A lone tryptophan lies in a loop of the target, an IDEAL domain-containing protein from Bacillales, beside a helix and a strand with many nonpolar and acidic side chains. The binder is a nanobody. Every structure and binding outcome here comes from a model, and none is measured.

Target sequence: MYVRLHKYHSEKFALCIKTDVIENFLIINMNCTKLSTLVFTKELSGSSIIIRGINANLQGNYAYDSADAFMEINLIEIDFPDNSDGDLEDEILKIAQKISNEFLWKIDLRE

Starting nanobody: QVQLVESGGGLVQAGGSLRLSCAASRRRSSFAAMAWFRQAPGKEREFVAKISGRSGSTTYGDSVKGRFTISRDNAEYLVYLQMDSLKPEDTAVYYCAAKNRFSIGPGEVPYTYWGQGTQVTVSS

The two are predicted to dock like this:
Amino acid sequence: MYVRLHKYHSEKFALCIKTDVIENFLIINMNCTKLSTLVFTKELSGSSIIIRGINANLQGNYAYDSADAFMEINLIEIDFPDNSDGDLEDEILKIAQKISNEFLWKIDLRE
Amino acid sequence: QVQLVESGGGLVQAGGSLRLSCAASRRRSSFAAMAWFRQAPGKEREFVAKISGRSGSTTYGDSVKGRFTISRDNAEYLVYLQMDSLKPEDTAVYYCAAKNRFSIGPGEVPYTYWGQGTQVTVSS
């Protein structure tokens, strides 16, 4: 059974970018490998990171193993392996900055 | 894909205690925070407690402050919610949630990883 997130996020998240625009940027400009719709991998210094596109207005990860393909997105998230050191995180930050600059988005590092 | 699994729910008498656990499918140093939310029938989902991924700082919702304690295991992939002095009003499905550290978007990022929930029922 799914429990849906209701759409009461910040008004800033109402503006979305089409999925194909994001995917082309990640593949062509960021040299990422596509694993599935809106899911990408990239090798950084012997580690693999995961980059995911999300539409935060429509659906979060409410259900175990739920995967949704969005036609437009307003959020990109980067996952990385456990036991990573600070050098990997610095490389990830550079990637996040490129994405931020391309789409005029911000990096949210707040806890 | 990251999976969050809650456990420890059940039936308890008012004034009693329960401890909920949330396990990530693997340790996630990519999380900025892990949190508990709850939802009672016919009500909106309510924030319960948060623990920050690096600092371990905790934040609580007003309705549970002083009664509930969030904590985590040494490996940071088990998060607990200790619930003391339980009231019938605490009856809800409790959800574990997580927030990614590296999120890029137009503003403040919501929680994007959610478990399936565990039922807590507090009888009079």

Residues are numbered sequentially along each chain, not by an antibody scheme. All mutations are in the binder, and each variant is compared with the parent sequence, the best design up to that point.

Problem: Should the G105->Y variant, in CDR3, bind worse than the parent sequence?

Solution: Yes, it is predicted to bind worse. The tyrosine keeps the glycine's backbone hydrogen bond to target K106 and adds packing against target A56, N74 and L75. However, the pose shifts and binder K50 and S52 lose their hydrogen bonds to target E111, which may outweigh the gain.

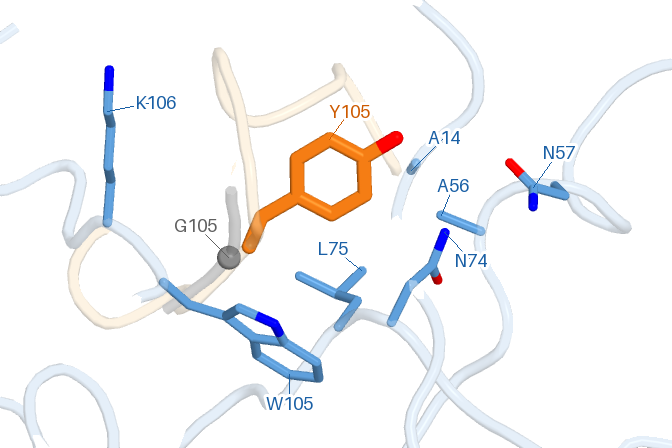
G105->Y near target A56, N74, L75 and K106, with the old side chain gray, the new one orange and target residues blue. Dashes in these pictures mark polar contacts in a single prediction; some don't hold up in repeat predictions, and the text doesn't count them.

Problem: What happens to binding with S52->R in CDR2 plus N100->L and G105->Y in CDR3?

Solution: Predicted binding gets much weaker. In the parent, binder S52 and N100 hydrogen-bond to target E111 and D79, respectively. The variant has no reliable pose, so its contacts cannot show which mutation is responsible.

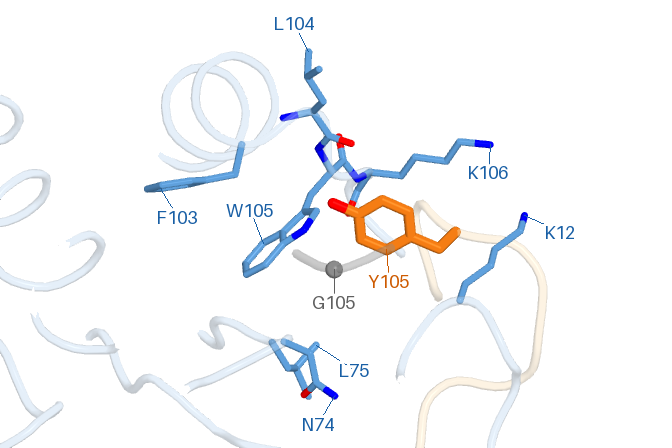
G105->Y near target N74, L75 and K106, overlaid on the parent's pose.

Problem: Is S103->V, in CDR3, predicted to be an improvement?

Solution: No, it is a step backward. Valine retains the serine's backbone bond to target D108 and reaches target L75, but the binder shifts and its T112 loses a hydrogen bond to target E77. A branched side chain may crowd this stretch of backbone pairing.

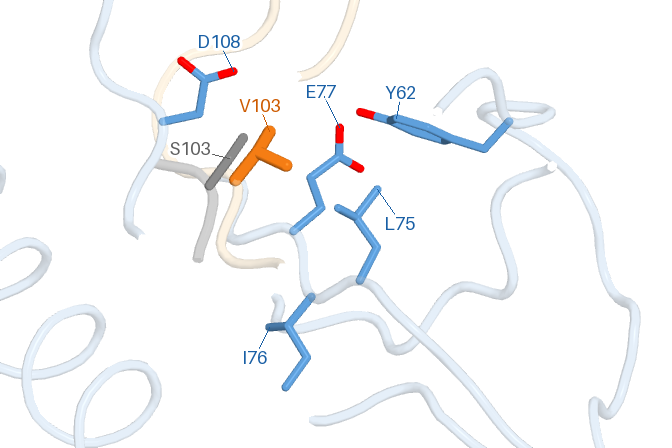
S103->V near target L75, E77 and D108.

Problem: Would S52->R and N100->L, combined with G107->F in CDR3, loosen the binder's grip?

Solution: Yes, the modelled grip loosens greatly. Binder G107 only grazes target K12, F13 and D108, and no dependable pose shows where a ring would go. Two polar contacts are also altered, so no single cause can be assigned.

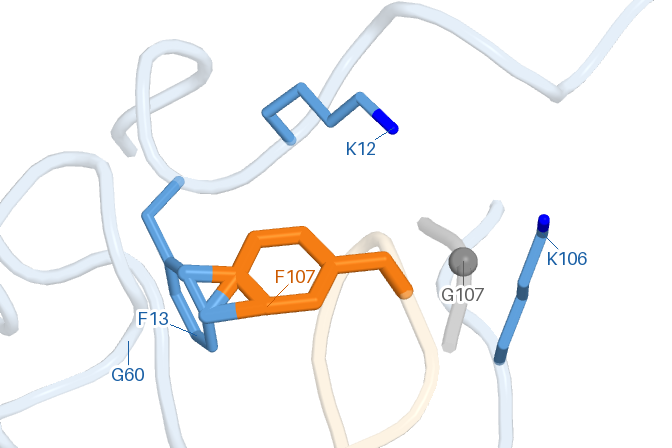
G107->F near target K12, F13 and K106.

Problem: Where does G107->P stand relative to the parent sequence?

Solution: It falls far behind in the prediction, with no settled pose. Since the glycine hardly touches the target, its value may lie in letting CDR3 turn in a way that larger or stiffer residues resist.

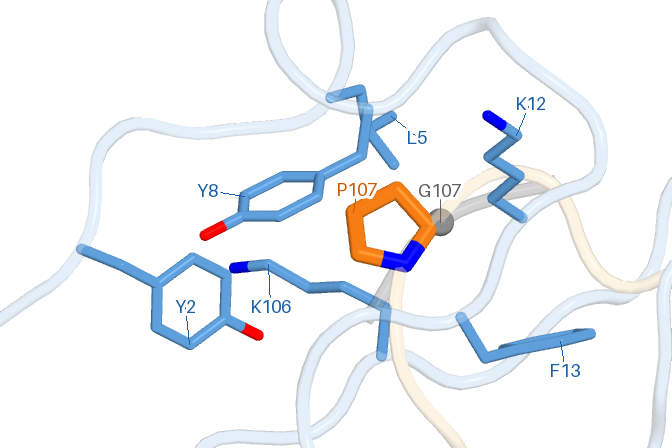
G107->P near target K12, F13 and K106.

Problem: Should R28->I in CDR1, together with N100->L and G105->Y, bind worse than the parent sequence?

Solution: No, it is expected to bind better, and it becomes the parent sequence. Neither residue at binder position 28 makes a lasting target contact. Binder L100 gives up the hydrogen bond to target D79 but still rests against target E77, while binder Y105 adds packing on target N74 and L75. The pose shifts, and binder K99 gains a salt bridge to target D108. That bridge also forms with G105->Y alone, so the contacts do not explain the gain, and the credit belongs to the combination.

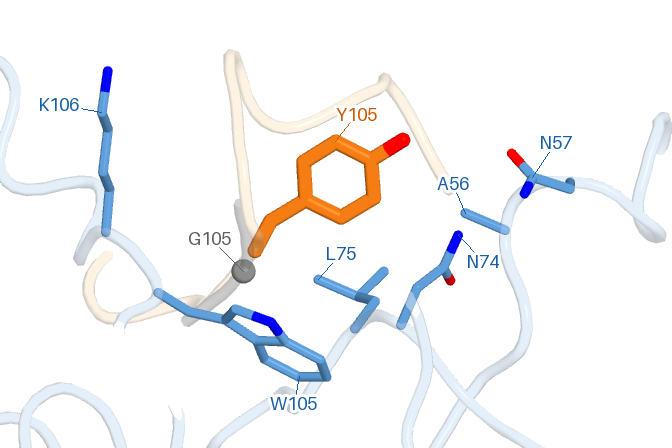
G105->Y near target N74, L75 and K106.

Problem: What happens to binding with S103->K?

Solution: Computed binding weakens sharply. The serine pairs with target D108 through its backbone, and the lysine variant cannot be placed with confidence. Taken with the valine result, this suggests that the position has little room.

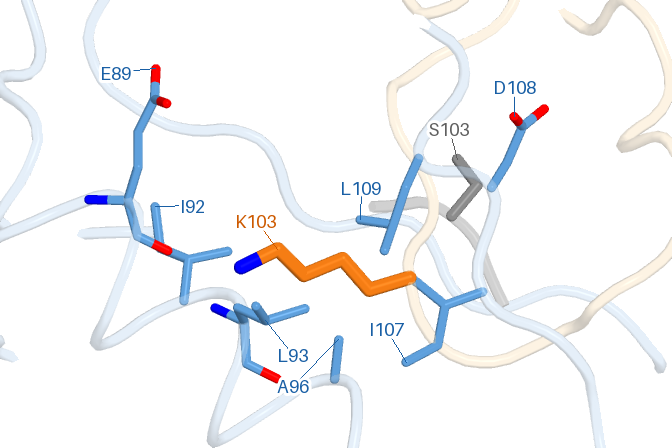
S103->K near target I107, D108 and L109, overlaid on the parent's pose.

Problem: Is the CDR3 combination F102->Y, Y105->N and Y113->F predicted to be an improvement?

Solution: No, it is a large step backward. In the parent, binder F102 sits among target F80, E89, I92, L93 and L109, binder Y105 covers target N74 and L75, and binder Y113 hydrogen-bonds to target Y64 and E77. The mutations add one hydroxyl and remove a ring and another hydroxyl. Without a credible pose, their effects cannot be separated.

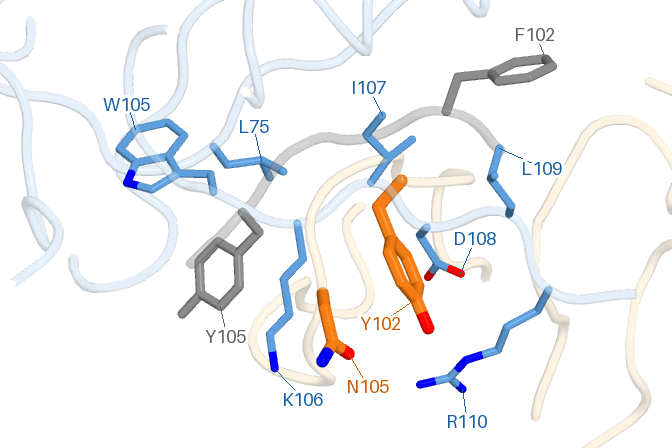
F102->Y and Y105->N near target L75, K106 and L109, overlaid on the parent's pose.

Problem: Would S30->G in CDR1, S55->K in CDR2 and I104->L in CDR3 loosen the grip?

Solution: No, the predicted grip stays about the same, and the parent is kept. The glycine nearly loses touch with target F80, and the lysine lies against target E111 without the serine's hydrogen bond. Leucine fills much the same nonpolar pocket as isoleucine, lined by target I76, A96, I99, S100 and W105, and also reaches target I107.

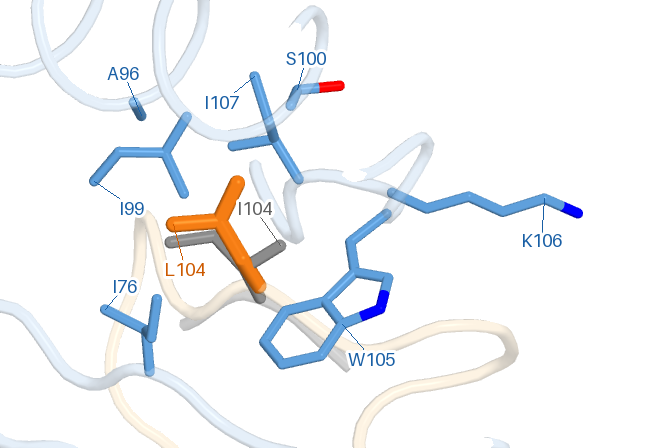
I104->L among target I76, A96, I99 and W105.

Problem: Where does S52->R alone stand relative to the parent sequence?

Solution: It comes out ahead in the model and is carried forward. The serine now only brushes target E111, whereas arginine forms a salt bridge with target D108 and a hydrogen bond to the backbone of target R110. A long, positive side chain appears to suit this acidic tail. The same mutation appears in two much weaker variants of the starting design, so its value seems to depend on the surrounding sequence.

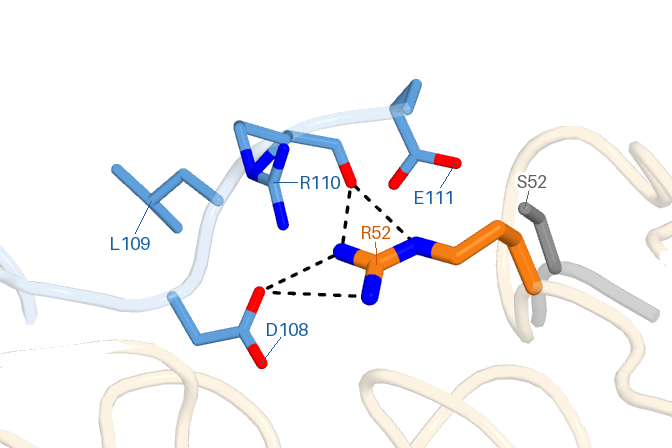
S52->R near target D108, R110 and E111.

Problem: Should F102->S bind worse than the parent sequence?

Solution: Yes, it is predicted to bind far worse, and no trustworthy pose emerges. Serine is probably too small and polar to replace a ring nestled among target F80, I92, L93 and L109.

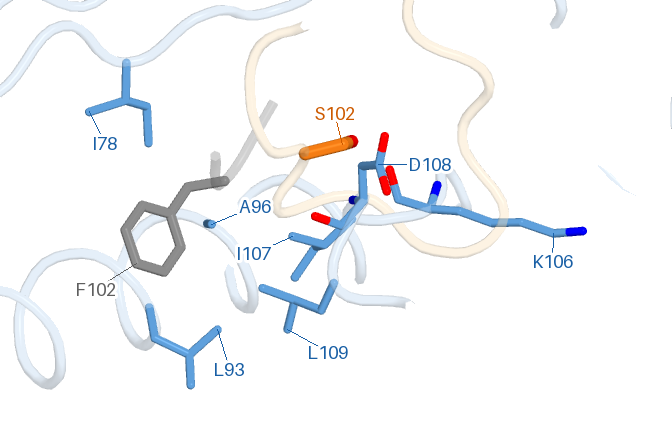
F102->S near target I78, L93 and L109, overlaid on the parent's pose.

Problem: What happens to binding with S30->L?

Solution: Predicted binding is roughly unchanged, so the serine stays. Leucine leans on target F80 just as serine does, while binder R27 and framework Y77 lose hydrogen bonds to target D82. Extra nonpolar bulk brings no evident benefit here.

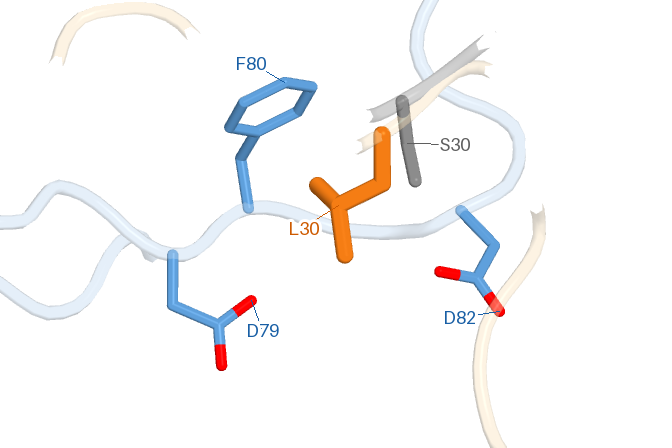
S30->L near target D79, F80 and D82.

Problem: Is P110->I, in CDR3, predicted to be an improvement?

Solution: No, it is a major step backward. The proline makes only glancing contact with target A56 and L75, and the variant's pose is uncertain. Contacts do not account for this, but proline's rigidity may hold the loop in shape.

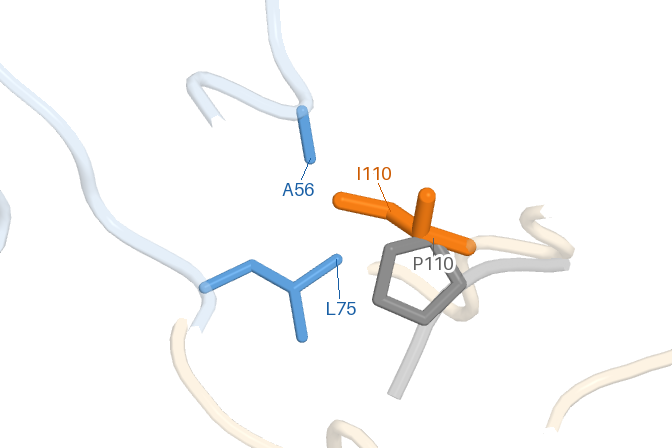
P110->I near target A56 and L75, overlaid on the parent's pose.

Problem: Would A32->N, in CDR1, loosen the grip?

Solution: No, the computed grip is about the same, and the mutation is not kept. Alanine scarcely reaches target D108, while asparagine hydrogen-bonds to its backbone. Binder S103 loses its own bond to that residue, so the changes may cancel.

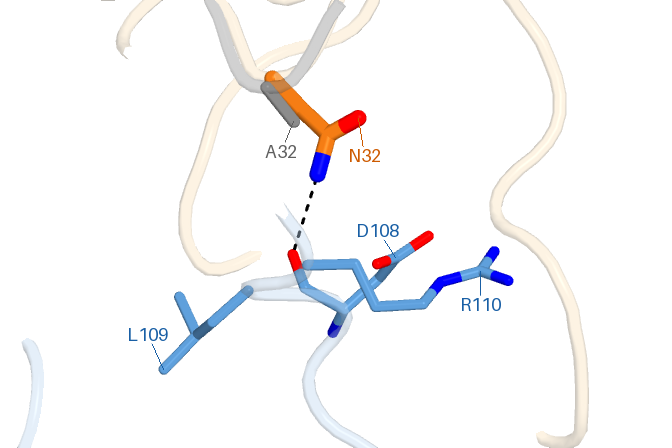
A32->N near target D108, L109 and R110.

Problem: Where does F102->Y alone stand relative to the parent sequence?

Solution: It is predicted to be ahead, and it becomes the parent sequence. The ring keeps all its packing partners, and the new hydroxyl hydrogen-bonds to target E89, although binder R101 loses its salt bridge there. Tyrosine seems to match a nonpolar pocket with an acidic rim. The earlier loss with F102->Y therefore probably stems from the accompanying mutations or the different parent.

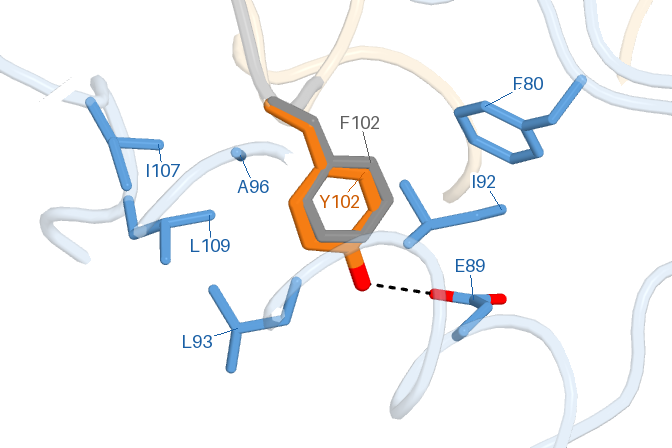
F102->Y among target F80, E89, I92, L93 and L109.

Problem: Should R54->N in CDR2, with Y102->R and T112->N in CDR3, bind worse than the parent sequence?

Solution: Yes, it is expected to be far worse. Binder R54 forms a salt bridge with target E89, binder Y102 fills the pocket, and binder T112 hydrogen-bonds to target E77. Putting a charge in that pocket is plausibly costly, but the variant has no reliable pose and changes all three at once.

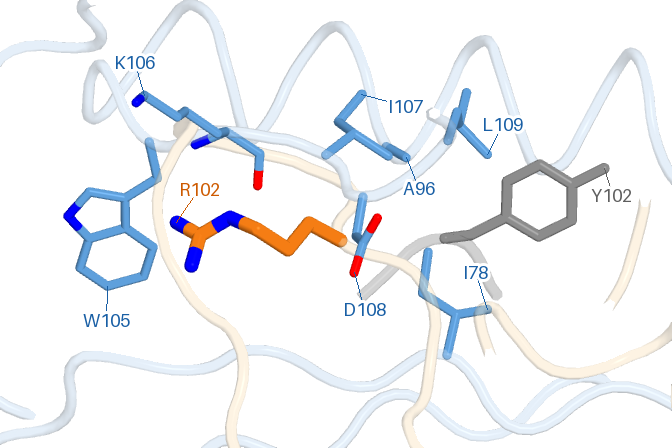
Y102->R near target I78, A96 and L109, overlaid on the parent's pose.

Problem: What happens to binding with A32->N in the current parent sequence?

Solution: Very little happens in the prediction, and alanine is retained. Its packing against target D108 gives way to a hydrogen bond with that residue's backbone, apparently an even trade.

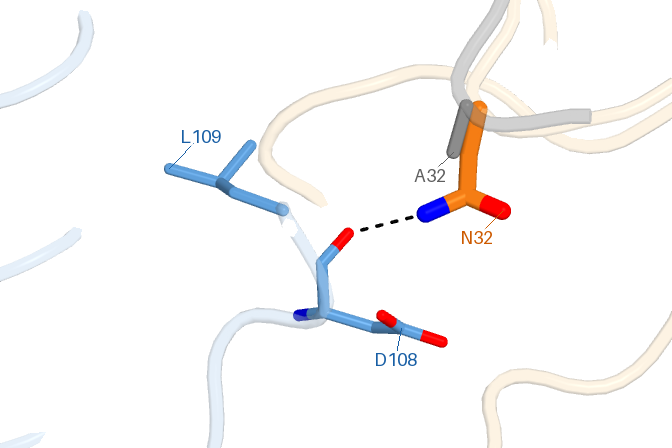
A32->N near target D108 and L109.

Problem: Is Y102->H predicted to be an improvement?

Solution: No, it is a large step backward, with no convincing pose. Histidine is aromatic, but its smaller, more polar ring probably covers target I92, L93 and L109 less well than tyrosine or phenylalanine does.

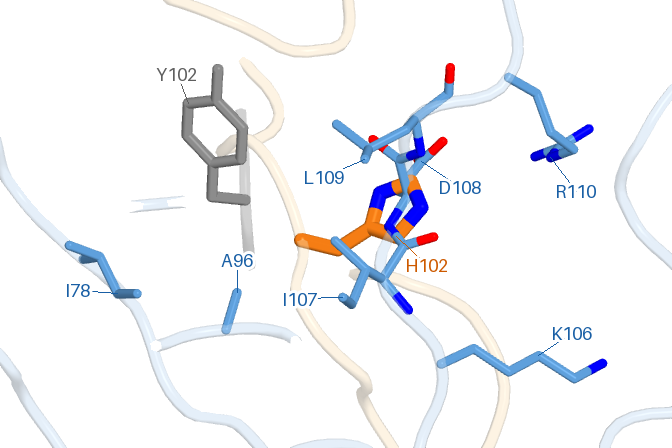
Y102->H near target I78, A96 and L109, overlaid on the parent's pose.

Problem: Would the CDR3 mutations Y102->F, T112->R and Y113->Q loosen the grip?

Solution: Yes, the modelled grip loosens. Phenylalanine keeps the packing but drops the hydrogen bond to target E89, undoing an earlier gain. The arginine replaces threonine's hydrogen bond to target E77 with a salt bridge and touches target I54 and L75. The glutamine loses tyrosine's hydrogen bonds to target R52 and E77. The new bridge seems not to cover these losses.

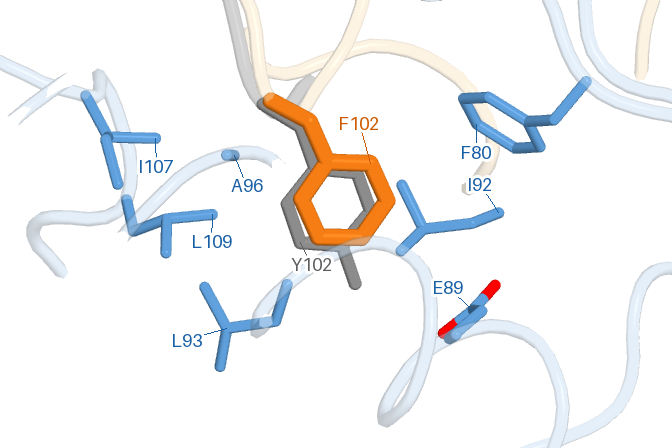
Y102->F among target F80, E89, I92, L93 and L109.

The best design overall carries R28->I, S52->R, N100->L, F102->Y and G105->Y. It is predicted to bind far better than the starting nanobody, with a confidently modelled interface.

Final nanobody: QVQLVESGGGLVQAGGSLRLSCAASRRISSFAAMAWFRQAPGKEREFVAKIRGRSGSTTYGDSVKGRFTISRDNAEYLVYLQMDSLKPEDTAVYYCAAKLRYSIYPGEVPYTYWGQGTQVTVSS

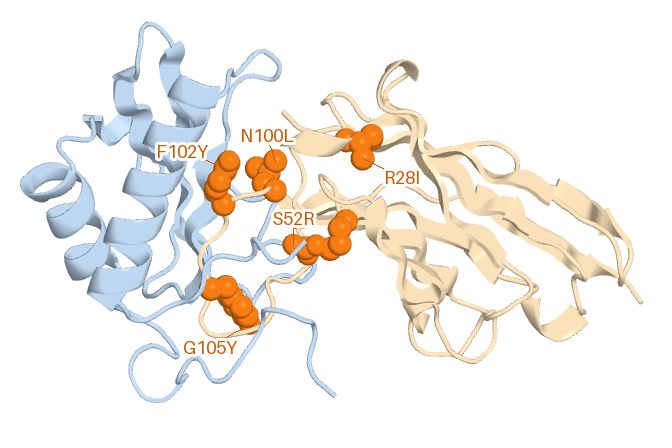
The final complex, with the target pale blue, the binder pale orange and side chains that differ from the start as orange spheres.

For this target, the predictions favor a CDR3 whose positions 103 to 105 pair with the backbone of target D108, I76 and K106, anchored by two side chains. Binder position 102 needs a large aromatic ring, preferably tyrosine, which also reaches target E89. Position 104 suits isoleucine, and apparently leucine, in the pocket beside target W105. Binder Y105 over target N74 and L75 is favored only together with I28 and L100.

Around this core, the predictions favor positive and hydrogen-bonding groups facing the target's acids: binder R52 and K99 at target D108, binder R54 at target E89, and binder T112 and Y113 at target E77, though only R52 is tested alone. Binder positions 30 and 32 tolerate the changes tried without benefiting. The predictions weigh against small or strongly polar residues at binder position 102, enlarging binder S103, and replacing binder G107 or P110, which seem to shape the loop despite hardly touching the target.